A glutamate in a loop of PetF, with both its backbone and its side chain within reach of a binder, marked the site studied here. The starting nanobody lay against this loop and a nearby helix, mainly through its third complementarity-determining region (CDR3). Structures and outcomes alike were computed rather than measured, with each change judged by how a predictive model rated the interface.

Target sequence: MSQTYTVEFHNQGNIQTVEVPEDKQILQAALDAGIKLPNSCNAGVCTTCAAKIIEGEVDQREGMGLSPELQAEGYVLLCIAYPRSNLKLIPGKEDEVYDRQYPQTS

Starting nanobody: QVQLVETGGGLVQAGGSLRLSCAASGSSISYYSIGWFRQAPGKEREFVATIRMIDGSTYYADSVKGRFTISRDNGKNMVYLQMHSLKPEDTAIYYCAAALGYARRHESLFDYWGQGTQVTVSS

Residues are numbered sequentially along each chain, not by an antibody scheme. The glutamate was the target's Glu57, and the helix included its Pro68, Gln71 and Ala72. Each variant was made from the working design, the best so far, and compared with it. All substitutions were in the nanobody, and in CDR3 unless stated otherwise.

The first variant combined leucine 100 to tyrosine with aspartate 111 to asparagine. Leu100 had rested against the target's Pro68 and Gln71, while Asp111 formed a salt bridge with its Arg61. The variant was a poorer predicted binder and could not be placed reliably on PetF. Either the added bulk or the lost charge could have been responsible.

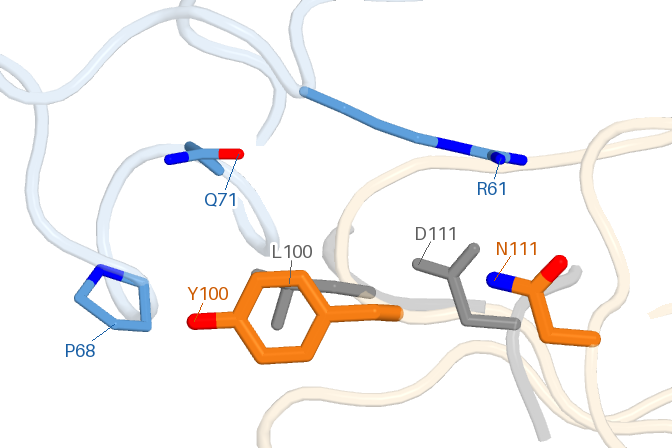
Leucine 100 to tyrosine and aspartate 111 to asparagine near target Arg61, Pro68 and Gln71, with old side chains gray, new ones orange and target residues blue. Only one of the repeated predictions is pictured each time, with dashes for its possible hydrogen bonds; the text goes by what most predictions agree on, which may be fewer bonds.

Histidine 106 to serine changed a residue that leaned on the target's Arg84 and made a backbone hydrogen bond to its Glu57. This was predicted to be neutral and was not kept. Serine hydrogen-bonded to Glu57 and to the backbone of Arg84, perhaps making up for the missing ring.

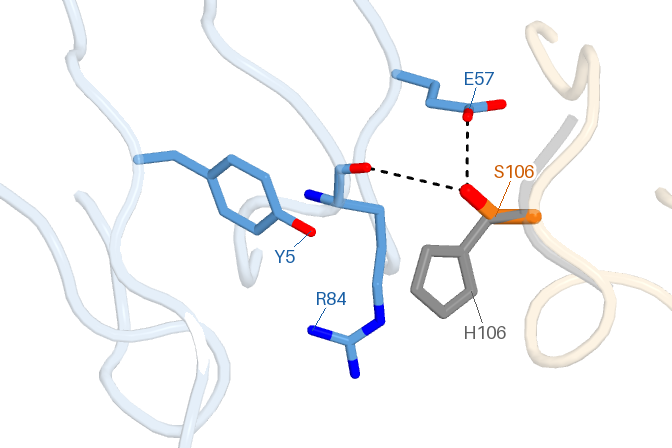
Histidine 106 to serine, with target Tyr5, Glu57 and Arg84.

Arginine 105 to histidine was paired with serine 108 to aspartate. The old residues made backbone hydrogen bonds to the target's Glu57 and Arg61, respectively. The variant was predicted to bind more tightly and became the working design. Both backbone bonds survived, His105 added a hydrogen bond to Glu57, and Asp108 formed a salt bridge with target Arg84, despite lying near the like charge of target Asp59. Either new interaction could have supplied the gain.

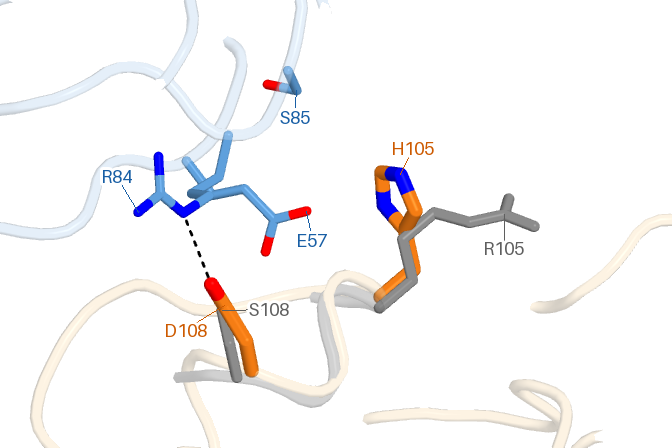
Serine 108 to aspartate and arginine 105 to histidine, with target Glu57, Arg84 and Ser85.

Leucine 100 to arginine and aspartate 108 to arginine together replaced the contact with the target's helix and the acid paired with its Arg84. This variant ranked far lower, with no dependable binding geometry. Arginine facing Arg84 would be expected to repel it, although the charge introduced at position 100 may also have mattered.

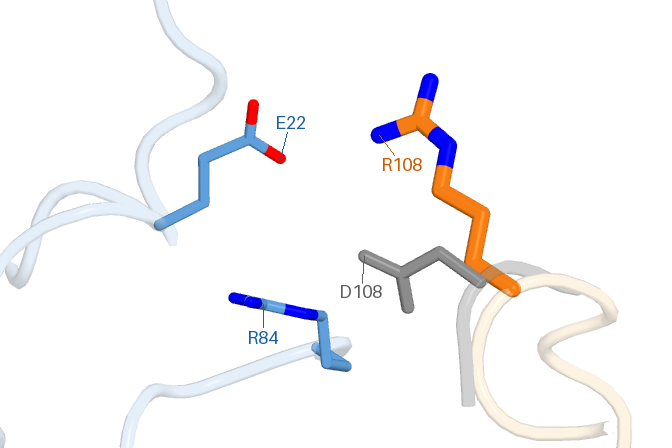
Aspartate 108 to arginine, with target Glu22 and Arg84.

Aspartate 108 to glutamate lengthened the partner of target Arg84 by a methylene group while preserving its charge. The substitution was predicted to be deleterious, and the modelled complex was too uncertain to show why. The shorter acid may have suited the loop as it then stood.

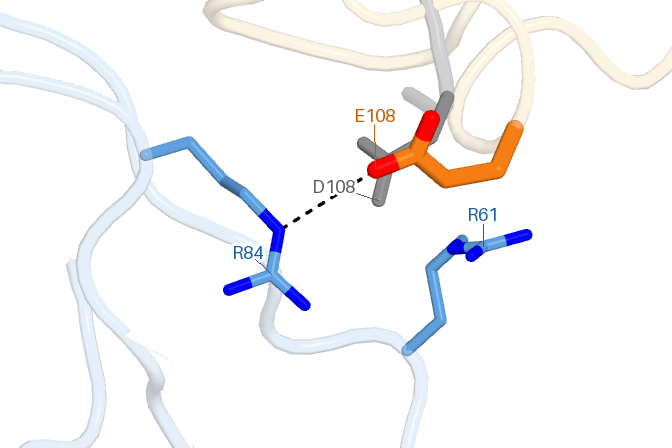
Aspartate 108 to glutamate, with target Arg61 and Arg84.

Glycine 101 to glutamate added a side chain where the nanobody only grazed the target's Gln71 and Ala72. Predicted binding was much weaker, and no trustworthy placement emerged. Glycine fits tight spaces and permits unusual backbone angles, and either property might have been needed here.

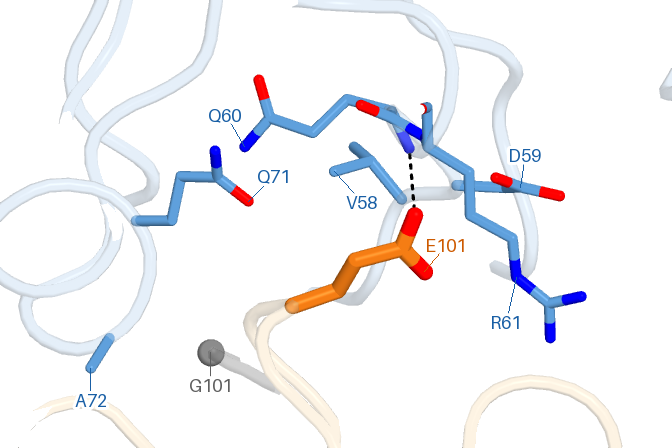
Glycine 101 to glutamate, with target residues including Val58, Gln71 and Ala72.

Arginine 52 to aspartate, in CDR2, was tested with leucine 100 to threonine. Arg52 had hydrogen-bonded to the backbone of target Ala72 in the starting design but no longer had a consistent partner, whereas Leu100 still lay against target Pro68 and Gln71. The result was a far poorer predicted binder of uncertain orientation. Threonine offers the helix less nonpolar surface, but its effect could not be separated from the charge reversal near an acidic target.

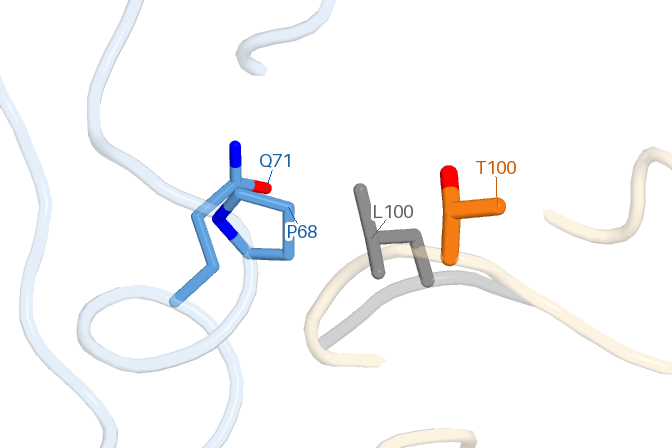
Leucine 100 to threonine, with the variant superimposed on the earlier design's pose near target Pro68 and Gln71.

Isoleucine 54 to leucine, in CDR2, accompanied aspartate 111 to glutamate. Ile54 touched the target's Ala72, and Asp111 both lay against its Arg61 and paired with that residue's charge. The ranking scarcely moved, so the working design stayed. Leu54 reached target Glu73 as well as Ala72, while Glu111 held no lasting contact. A gain may have offset a loss, or both changes may have mattered little.

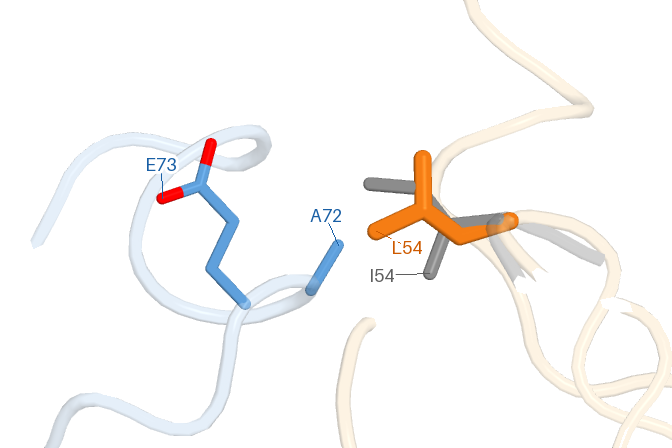
Isoleucine 54 to leucine, with target Ala72 and Glu73.

Glycine 101 to alanine placed just a methyl group at the glancing contact with target Gln71 and Ala72. The variant ranked lower, and its position on PetF was unresolved. Since a small neutral side chain also carried a cost, limited space or backbone geometry seemed a likelier constraint than charge alone.

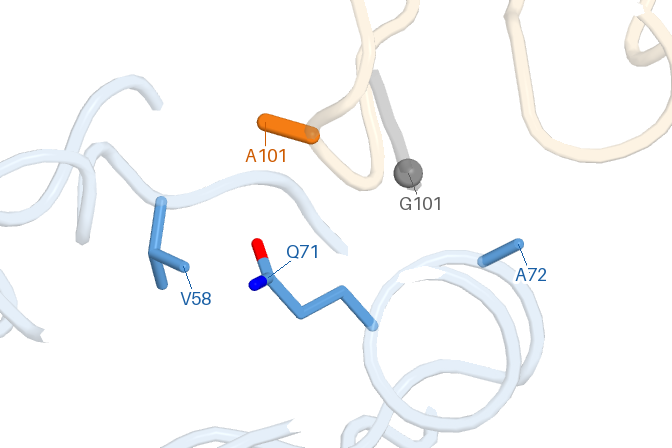
Glycine 101 to alanine, with target Val58, Gln71 and Ala72.

Aspartate 111 to alanine removed the carboxylate that engaged the target's Arg61. Weaker binding was predicted, without a reliable model of the complex. Both variants with an uncharged residue here had now ranked lower, suggesting that negative charge helped, although the glutamate variant had held its rank without a persistent salt bridge.

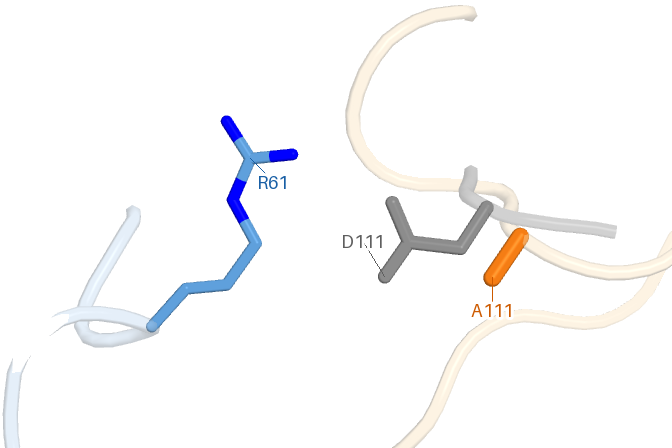
Aspartate 111 to alanine, with target Arg61.

Arginine 104 to isoleucine altered a residue that formed a salt bridge with the target's Glu55 and a backbone hydrogen bond to its Glu57. The substitution was predicted to be beneficial and was carried forward. Ile104 kept the backbone bond and settled against target Gly56 and Glu57; elsewhere, the nanobody's Asp111 lost its packing on target Arg61 but retained the salt bridge. An exposed ion pair often contributes little in water, and a compact, branched side chain may have gained more by covering the loop and stiffening CDR3.

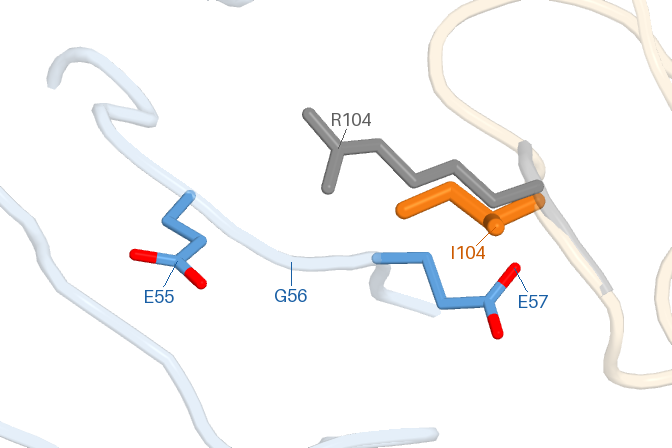
Arginine 104 to isoleucine, with target Glu55, Gly56 and Glu57.

Leucine 109 to phenylalanine enlarged a side chain nestled among the target's Glu57, Val58, Asp59 and Arg84. The variant was predicted to bind far more weakly and had no convincing docked arrangement. A rigid, flat ring probably did not fit the space that leucine occupied.

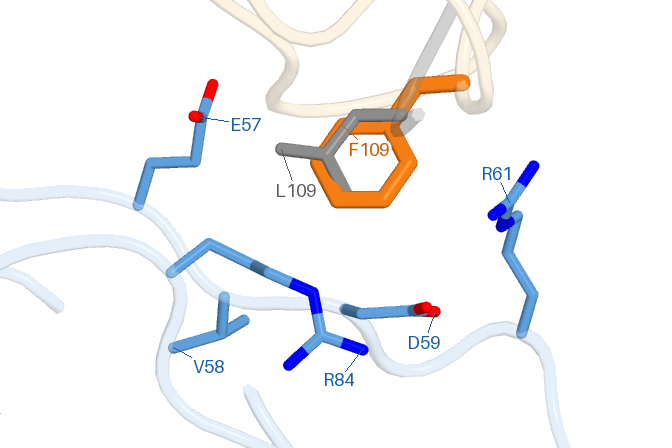
Leucine 109 to phenylalanine, with target Glu57, Val58, Asp59, Arg61 and Arg84.

Histidine 106 to asparagine revisited the residue that contacted target Arg84 and bonded through the backbone to target Glu57. Predicted binding was essentially unchanged, and histidine was retained. Asparagine preserved both interactions and added a hydrogen bond to the backbone of Arg84, again suggesting that the ring was dispensable.

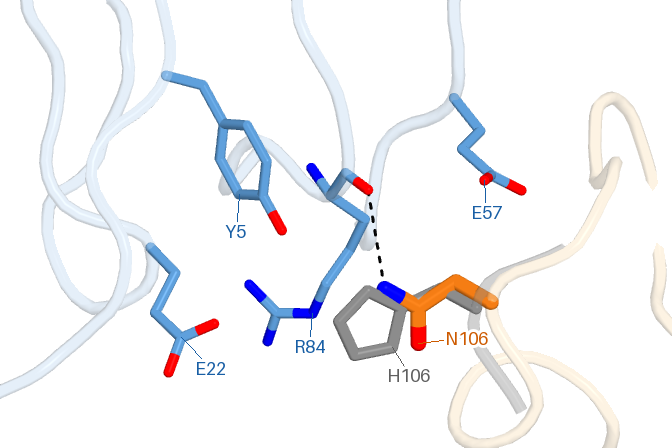
Histidine 106 to asparagine, with target Tyr5, Glu22, Glu57 and Arg84.

Leucine 109 to histidine put a polar ring into the space bounded by target Glu57, Val58, Asp59 and Arg84. It ranked far lower, and the nanobody could not be positioned with any certainty. Although most of those neighbours were charged, the spot appeared to favor an aliphatic shape, perhaps to fit against their carbon atoms.

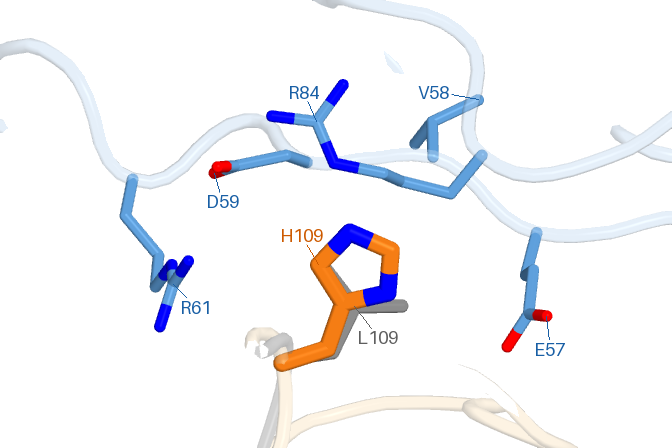
Leucine 109 to histidine, with the variant superimposed on the earlier design's pose near target Glu57, Val58, Asp59, Arg61 and Arg84.

Isoleucine 104 to phenylalanine was combined with leucine 109 to lysine. Ile104 covered the target's Gly56 and Glu57, and Leu109 lay between its Glu57–Asp59 stretch and Arg84. The pair was predicted to be strongly deleterious and left the complex poorly defined. Lysine was a plausible cause, given the other results at position 109, but phenylalanine at 104 was never tested alone.

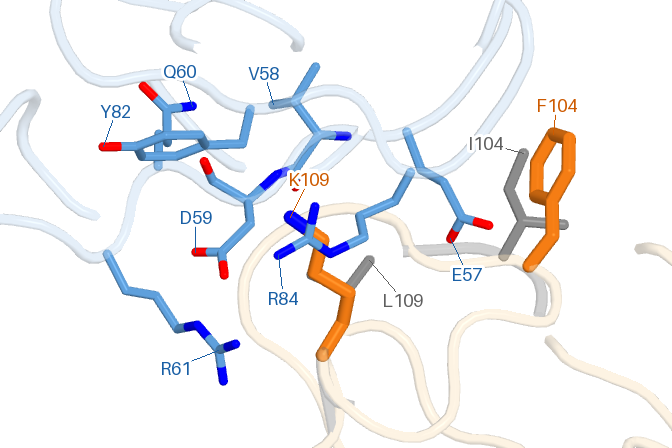
Leucine 109 to lysine and isoleucine 104 to phenylalanine, with the variant superimposed on the earlier design's pose near target residues including Glu57, Asp59 and Arg84.

Aspartate 108 to glutamate was tried again, now with Ile104 present; the aspartate still paired with target Arg84 and lay close to target Asp59. This time the variant ranked about level and was not adopted. Glutamate kept the salt bridge and the backbone bond to target Arg61 while avoiding Asp59, and the nanobody's His106 gained hydrogen bonds to target Tyr5 and the Arg84 backbone. These contacts did not explain the lack of gain, but the tolerated length of the acid seemed to depend on the surrounding loop.

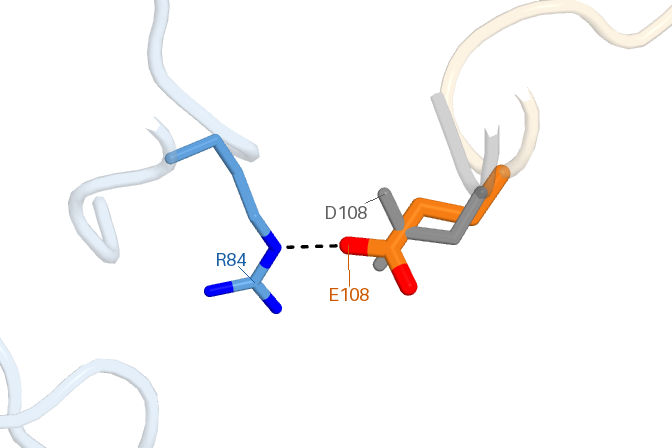
Aspartate 108 to glutamate, with target Arg84.

Histidine 106 to serine was also repeated, with the histidine still lying against target Arg84 and backbone-bonded to target Glu57. The variant was a better predicted binder and became the working design. Serine retained only the backbone bond, so the contacts offered no explanation. A small residue may have better suited a loop that had acquired Ile104, His105 and Asp108 since the earlier test.

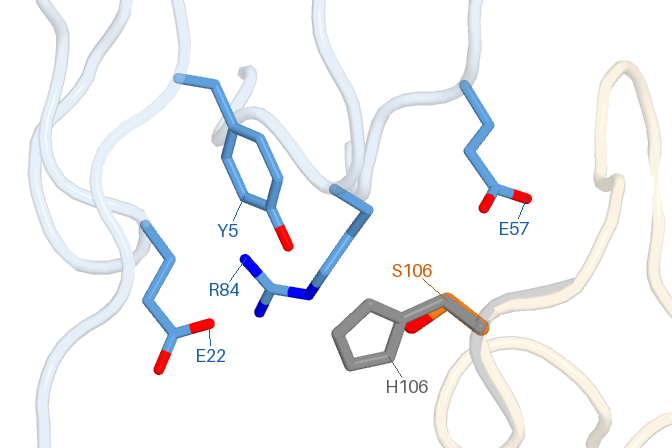
Histidine 106 to serine, with target Tyr5, Glu22, Glu57 and Arg84.

Tyrosine 102 to arginine replaced a ring lying across the target's Ile53, Ala72, Glu73 and Gly74. The variant was predicted to bind much more weakly. Arginine merely brushed target Gly56, Glu57, Gln71 and Gly74, suggesting that a flexible cation could not stand in for a broad aromatic face, even with acidic residues nearby.

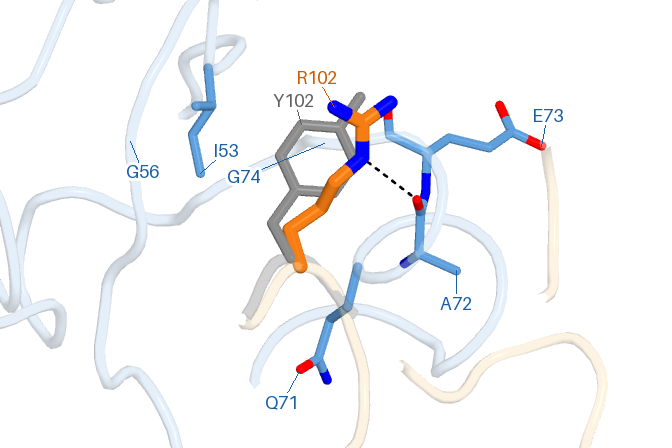
Tyrosine 102 to arginine, with target Ile53, Gly56, Gln71, Ala72, Glu73 and Gly74.

The best design overall carried four substitutions: arginine 104 to isoleucine, arginine 105 to histidine, histidine 106 to serine and serine 108 to aspartate. It ranked far higher than the starting nanobody, although its predicted interface was only moderately confident.

Final nanobody: QVQLVETGGGLVQAGGSLRLSCAASGSSISYYSIGWFRQAPGKEREFVATIRMIDGSTYYADSVKGRFTISRDNGKNMVYLQMHSLKPEDTAIYYCAAALGYAIHSEDLFDYWGQGTQVTVSS

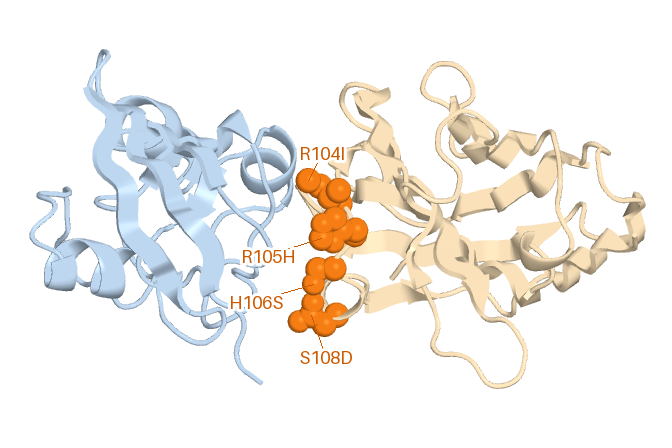
The whole final complex, with PetF pale blue, the nanobody pale orange and side chains that differ from the start shown as orange spheres.

Taken together, the predictions favored a CDR3 that held the target's Glu57 through backbone hydrogen bonds from positions 104 to 106, with branched, nonpolar isoleucine at 104 and, in the final loop, a small serine at 106. They favored acids at 108 and 111, facing the target's Arg84 and Arg61, although the benefit of Asp108 was never separated from that of His105. Leucine was preferred at 109, against the target's Glu57–Asp59 stretch, and tyrosine at 102, over its Ile53 and Ala72–Gly74. The nanobody's Tyr31, Ile54 and Leu100 covered the helix, with the support for leucine at 100 coming only from paired substitutions.

The predictions argued against a side chain at 101, a ring and probably a charge at 109, and loss of the acid at 108 or 111. They also disfavored adding positive charge simply because PetF is acidic: every variant that introduced arginine or lysine ranked far lower, and both that removed an arginine from CDR3 ranked higher.